# A helical minibinder against bacterial PyrR

The target was PyrR, a bifunctional bacterial protein that regulates pyrimidine biosynthesis genes. Its site combined a hydrophobic helical patch, an adjoining loop, and a second helical patch presenting an aspartate and a phenylalanine.

Target sequence: MGETQNILNAADIDRILKRMAQEILEAHKGAPIALIGIHTRGVYLARRLQQNIKAFEATELPVGEIDITLYRDDWTQLTPHPVVKTTQIPFSVNGKRIVLVDDVLYTGRTIRAAMDAIVDFGRPGRIELAVLIDRGHRELPIQSNYTGQCIRTGKTDMINVLLKECDQEDRVVLEIR

Starting binder, 76 residues: QKEEERLAEYHYRLLEQLAKIFEYVLKNPELRPSPASLKRWQKILDYLGKRHPNNPRIQKKVKKLRRYLEEIKKRQ

Backbone model:
Amino acid sequence: MGETQNILNAADIDRILKRMAQEILEAHKGAPIALIGIHTRGVYLARRLQQNIKAFEATELPVGEIDITLYRDDWTQLTPHPVVKTTQIPFSVNGKRIVLVDDVLYTGRTIRAAMDAIVDFGRPGRIELAVLIDRGHRELPIQSNYTGQCIRTGKTDMINVLLKECDQEDRVVLEIR
Amino acid sequence: QKEEERLAEYHYRLLEQLAKIFEYVLKNPELRPSPASLKRWQKILDYLGKRHPNNPRIQKKVKKLRRYLEEIKKRQ
Repeated sequence: MGETQNILNAADIDRILKRMAQEILEAHKGAPIALIGIHTRGVYLARRLQQNIKAFEATELPVGEIDITLYRDDWTQLTPHPVVKTTQIPFSVNGKRIVLVDDVLYTGRTIRAAMDAIVDFGRPGRIELAVLIDRGHRELPIQSNYTGQCIRTGKTDMINVLLKECDQEDRVVLEIR
Repeated sequence: QKEEERLAEYHYRLLEQLAKIFEYVLKNPELRPSPASLKRWQKILDYLGKRHPNNPRIQKKVKKLRRYLEEIKKRQ
């Protein structure tokens, strides 16, 4: 590994997700919304946001999950072959205010694929984006509505978001290459 | 041919994902998928059917999903 920097610890992530939950609530002023997490870590972050919102307002938002593999431009030739996760949207997206959740915003291509996936399920009234980390280097005109932290990175750097649900710890790590 | 078996499993999981989409659309008759979505779904099924001609599980799923897609198209 090249040089490694710890950017966020567990307390930082918890504080940031609570702030983002409050921003989401304020922006929607009690209008019904749903969360959709992008597999894998976006799903865990969406459920944490759901829990924070439940704690703040005693409201349990619907949470959906999507796998975007089928919507990638290179889906036929992916190597190594990814584990395809489950897409489950247990609510109607029609007219719904959707907050799409992911761990890292980079080029925007993952988000474009996720929006294509959502519209196959109906016509949402609005799609917003929440990401824990914005690392820059956009290749598409896509911005998050709710951002945990912006981090300036080089193109070859790696941002790794670790979450207790699948990595046994909460941490954001920058690996400089 | 372990690589071919892994590819078939990956592609079968994609067919399962597509099946969930088709089932959702069929259960919601108000939905009108775009012509672009219908074309893309058709291309996916055509590709996967041709890619795995000797895989019975994939062939059965592709055949089923082609019937679902035709049902969806009829509602347009």

Binder helix 1 ran from the target's H81 and V84, past L70 and W75, to F121. Helix 2 also lay against L70 and W75, and reached the target's Y71 and D120. All structures and outcomes described here came from computation, and none was measured. Each mutant was built on and compared with the reference, the best design up to that point.

## Helix 1 and the hydrophobic patch

Y24R was predicted to be deleterious. The binder's tyrosine had rested against target F121 and hydrogen-bonded to its backbone. Arginine still touched F121 but bonded to the backbone of I89 and F91 instead, while binder R40 lost its bond to the backbone of target L70. The new polar contacts apparently could not replace the phenolic ring.

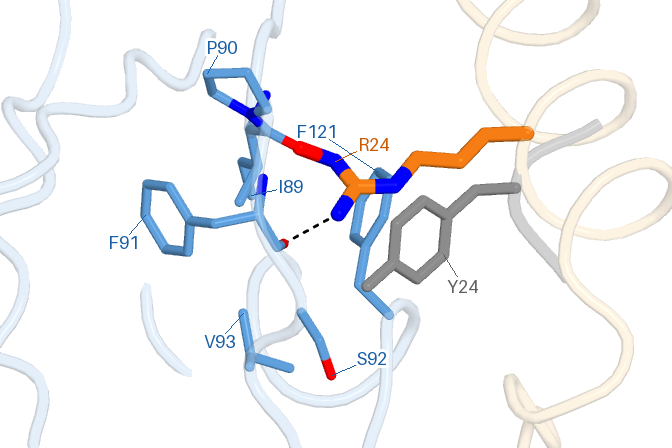
Y24R is shown near target I89, F91 and F121, with the old side chain gray, the new one orange and target residues blue. Here and below, any dashes link polar atoms that lie close in one sampled model; the text goes by what most predictions agree on, which may be fewer bonds.

Together, L14Y and W41Y were predicted to be strongly deleterious. Binder L14 had sat among target T69, L70, W75 and V84, and W41 had hydrogen-bonded to target D120. The mutant could not be placed reliably on PyrR. Tyrosine may have crowded the leucine's niche, but neither mutation was tested alone.

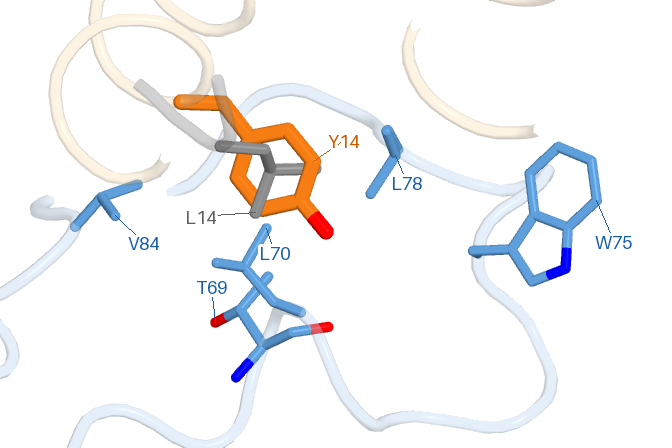
L14Y is shown among target T69, L70, W75 and V84.

L18V came out as neutral in the prediction and was not kept. Leucine had leaned on target L70, which the shorter valine only grazed, suggesting that this contact contributed little.

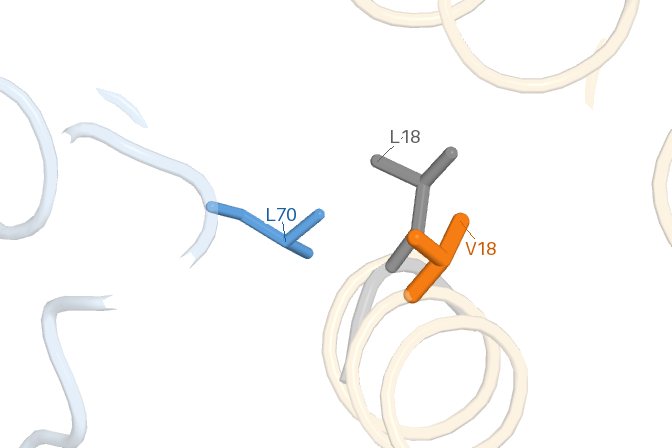
L18V is shown beside target L70.

## Along the target's loop

The prediction for Y10A was deleterious. The binder's ring had contacted target T69, W75, L78, H81, P82 and V84, with a hydrogen bond to the W75 backbone. Alanine scarcely reached P82 and V84, and the bond from binder R40 to target L70 disappeared too. Truncation probably left a well-filled recess empty.

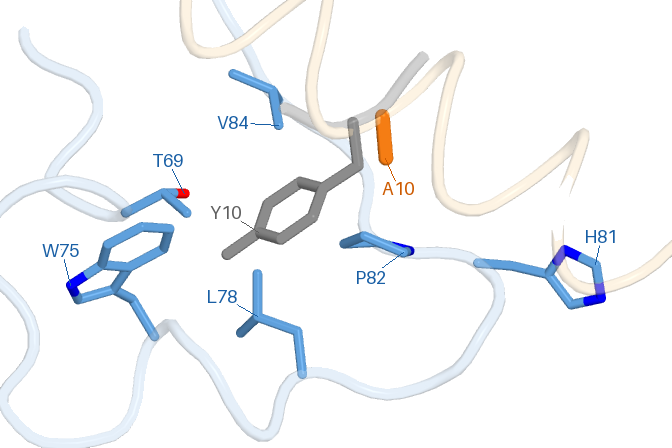
Y10A is shown with target T69, W75, L78, H81, P82 and V84.

L7V was predicted to be neutral, so the reference stood. Either side chain lay against target H81, and the smaller one seemed sufficient at this end of the helix.

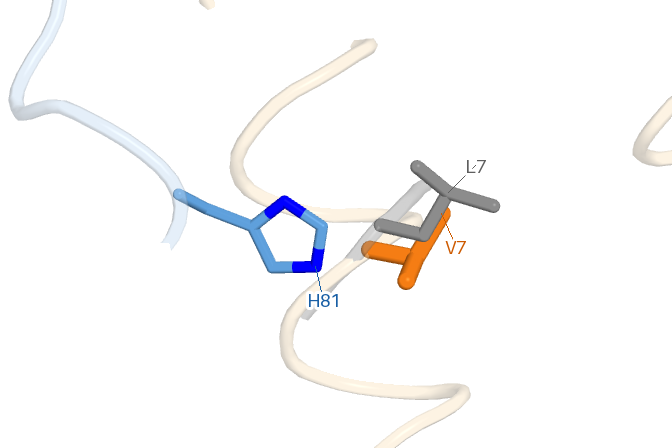
L7V is shown next to target H81.

Q17N was predicted to be beneficial and gave a new reference. Glutamine had touched target L70 and hydrogen-bonded to T87. Asparagine, a methylene shorter, bonded to the backbone of K85 and T87, and binder K20 came into contact with target T86. The shorter amide plausibly matched the loop's exposed backbone better, with less flexibility to give up.

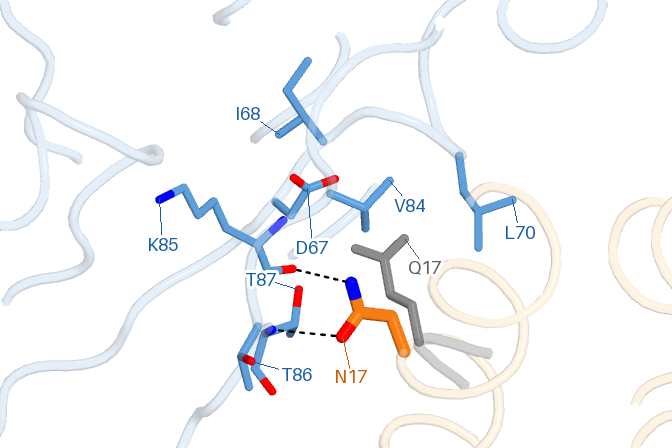
Q17N is shown with target L70, K85, T86 and T87.

Combining R13Q, N17K and Y24H was predicted to be highly deleterious. Binder Q13 nearly lost the arginine's contact with target V84. K17 gained a salt bridge to target D67 and touched V84, keeping the backbone bond to K85 but not T87. H24 held on to target F121 but lacked the bonds to the F91 and V93 backbone that Y24 made in this reference. Binder L7 and Y10 also lost packing. The cost could not be assigned to one mutation, but the salt bridge did not offset it.

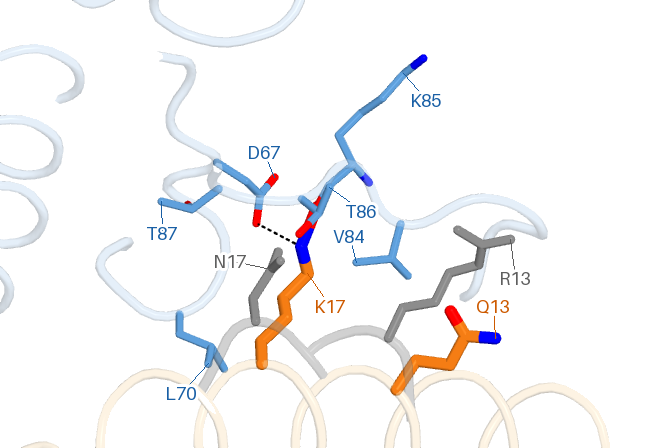
N17K and R13Q are shown near target D67, V84, K85 and T87.

## Across both binder helices

The mutant carrying L14I, V25I and Y47F was predicted to be deleterious. Binder I14 kept target T69, L70 and W75 but lost V84. Position 25 remained at the fringe of target D120, and F47 preserved the tyrosine's contacts with W75 and T76. Binder L7 shifted from target H81 to L78, Y10 also left H81, and N17 lost its bond to T87. Beta-branching at position 14 may have unsettled the helix, though that mutation was not isolated.

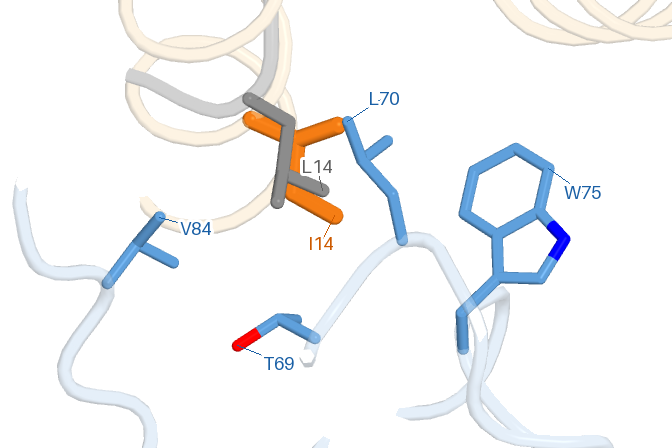
L14I is shown among target T69, L70, W75 and V84.

Pairing L18V with A36K was predicted to be beneficial, and both joined Q17N in the reference. Position 18 only brushed target L70 before and after, and neither residue at 36 made a lasting target contact, so the contacts did not explain the gain. The earlier neutrality of L18V hinted at a role for the lysine, but that comparison had been made without Q17N.

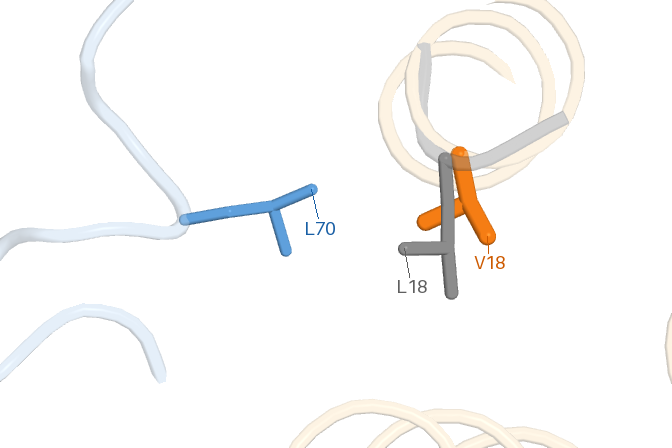
L18V is shown with target L70.

A strongly deleterious effect was predicted for K20E, Y24W and Y47T together. Binder E20 gave up the lysine's contact with target T86. W24 lay against target F91 and F121 and kept the F121 backbone bond, but lost those to F91 and V93, as might be expected without the hydroxyl. Binder T47 reached target W75 but no longer T76. Any of these losses could have contributed.

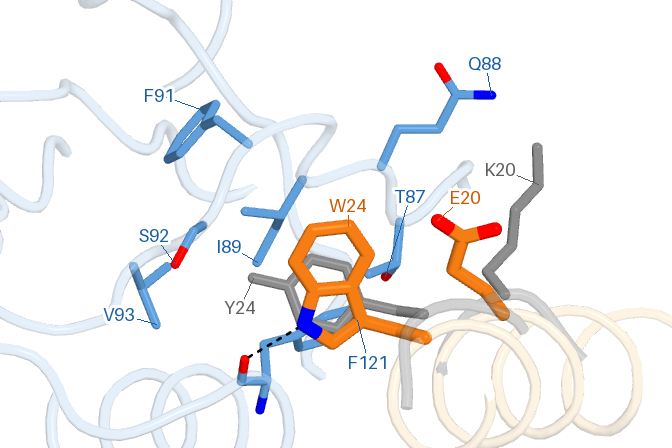
Y24W and K20E are shown near target T87, Q88, F91, V93 and F121.

L14I, R40L and Y47D were jointly predicted to be severely deleterious. Binder I14 retained only target W75. L40 still touched target Y71 but could not supply the arginine's hydrogen bond to the L70 backbone. D47 lost target T76 and put a carboxylate beside W75, probably a poor substitute for an aromatic ring. Binder V18 and I21 settled against L70 and Y10 reached P80, but Y10 lost T69 and its bond to W75.

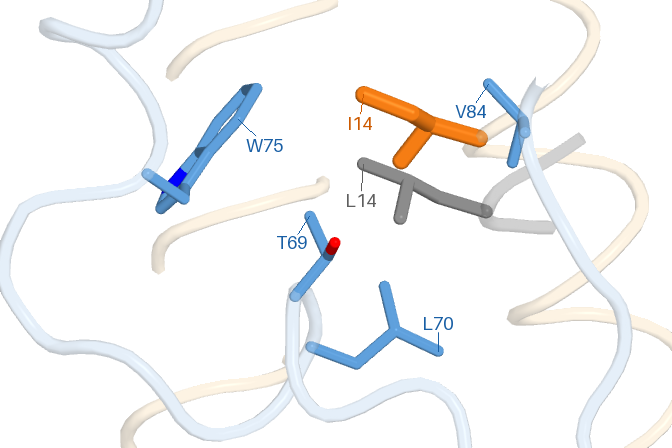
L14I is shown with target T69, L70, W75 and V84 around it.

On its own, W41R was predicted to be strongly deleterious. Tryptophan had both covered target D120 and hydrogen-bonded to it. Arginine formed a salt bridge with D120, and touched and hydrogen-bonded to target Y71. These contacts looked reasonable and did not explain the result. Perhaps the position needed a ring, or removing water from the charged pair cost too much.

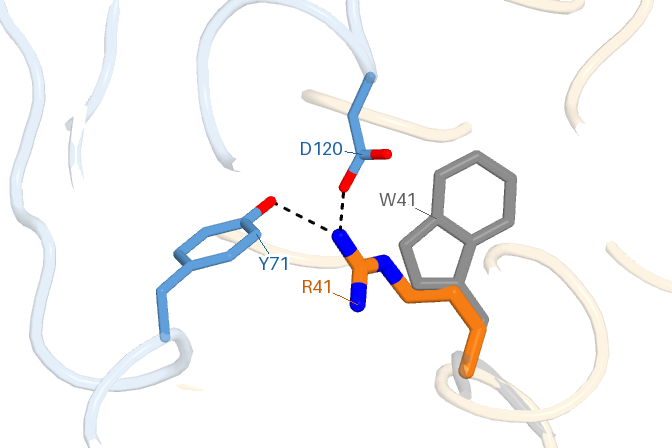
W41R is shown beside target Y71 and D120.

I44V was predicted to be deleterious. Valine kept the isoleucine's contacts with target L70 and W75, but binder R40 lost its bond to the L70 backbone. Removing one carbon may have loosened the fit enough to disturb the arginine a helical turn away.

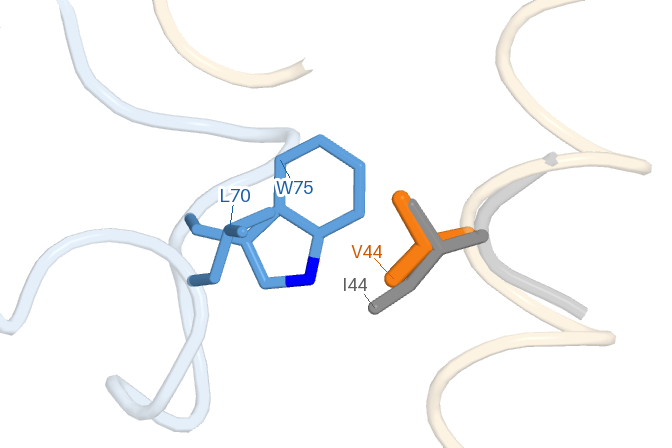
I44V is shown against target L70 and W75.

For R13I, K20V and R40Q in combination, the prediction was strongly deleterious. Binder I13 kept target V84, whereas V20 only skimmed T86 and T87. Q40 preserved the backbone bond to target L70 and added one to R72, but lost the arginine's packing against Y71. Binder V18 and I21 gained contacts, yet Y10 lost T69 and its bond to W75, and binder K36 came near the like charge of target R112. The changes were too dispersed to blame on one mutation.

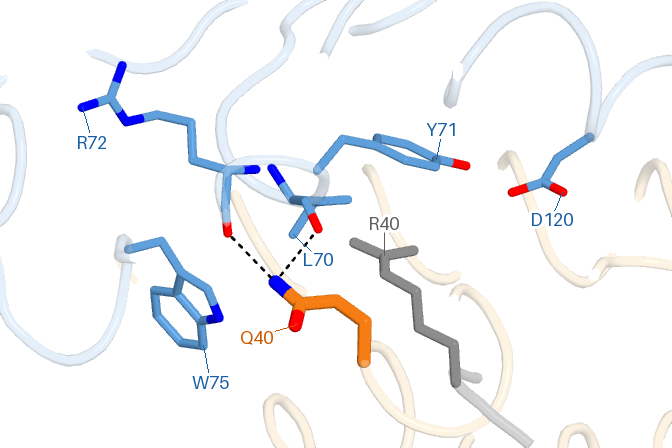
R40Q is shown with target L70, Y71 and R72.

## Around target F121

Y24N was predicted to be deleterious. Asparagine still touched target F121 but lost the tyrosine's contact with I89 and its bonds to the backbone of F91, V93 and F121. It was presumably too short to carry a polar group to those partners.

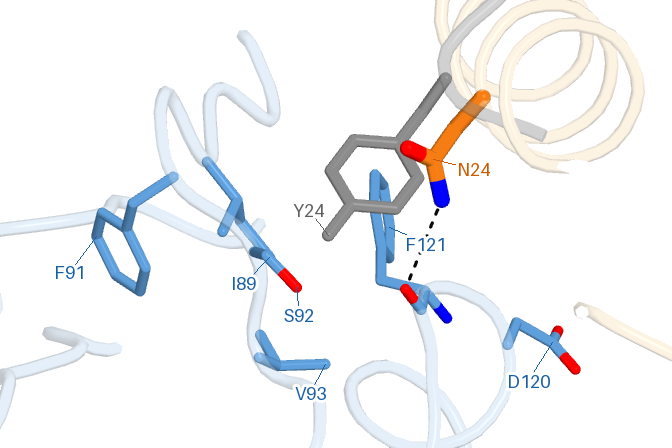
Y24N is shown near target I89, F91, V93 and F121.

K20V, L31V and W41F together were predicted to be beneficial, and all were kept. Binder V20 exchanged the lysine's contact with target T86 for T87 and F121. In the binder's loop, V31 retained F121 and added G122. F41 stayed against target D120 without the tryptophan's hydrogen bond, and Y24 lost its bond to the F121 backbone. Better nonpolar packing around F121 may have outweighed the lost bonds, although no single mutation could be credited.

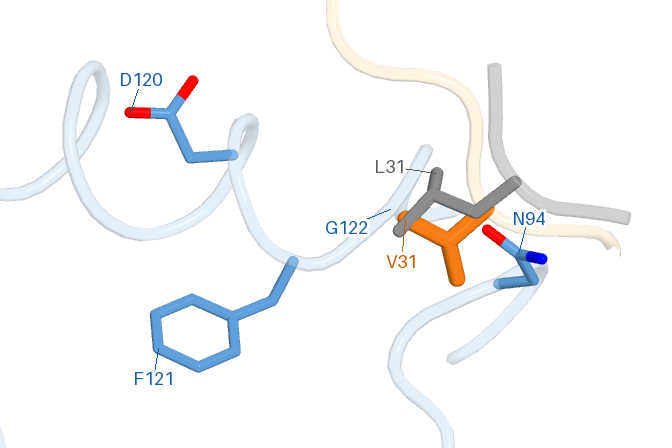
L31V is shown with target N94, D120, F121 and G122.

## The whole interface

That mutant was the best design overall. It carried Q17N, L18V, K20V, L31V, A36K and W41F, a set predicted to be strongly beneficial relative to the start.

Final sequence: QKEEERLAEYHYRLLENVAVIFEYVLKNPEVRPSPKSLKRFQKILDYLGKRHPNNPRIQKKVKKLRRYLEEIKKRQ

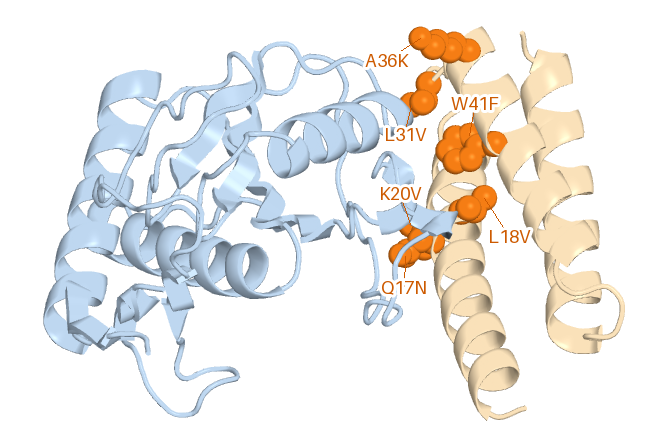
The final complex is shown with the target pale blue, the binder pale orange and the side chains that differ from the start as orange spheres.

The predictions favored close hydrophobic cover of target L70 and W75 and their surroundings, supplied by binder Y10, L14, I44, Y47 and L48. Shrinking Y10 or I44 was unfavorable in isolation. The case for keeping L14, Y47 and the nearby R40 rested on combined mutants, whereas positions 7 and 18 tolerated valine.

Along the target's loop, they favored neutral polar groups of the proper reach to meet the backbone: binder N17 for K85 and T87, and Y24 for F91 and V93. Near target D120 and F121, the preferred combination was valine at binder positions 20 and 31 with phenylalanine at 41, while S37 supplied a hydrogen bond to D120. The changes to avoid were replacing Y24, trimming the central hydrophobic side chains, and trading a fitted residue for a charge, since both mutants that gained a salt bridge were predicted to be strongly deleterious.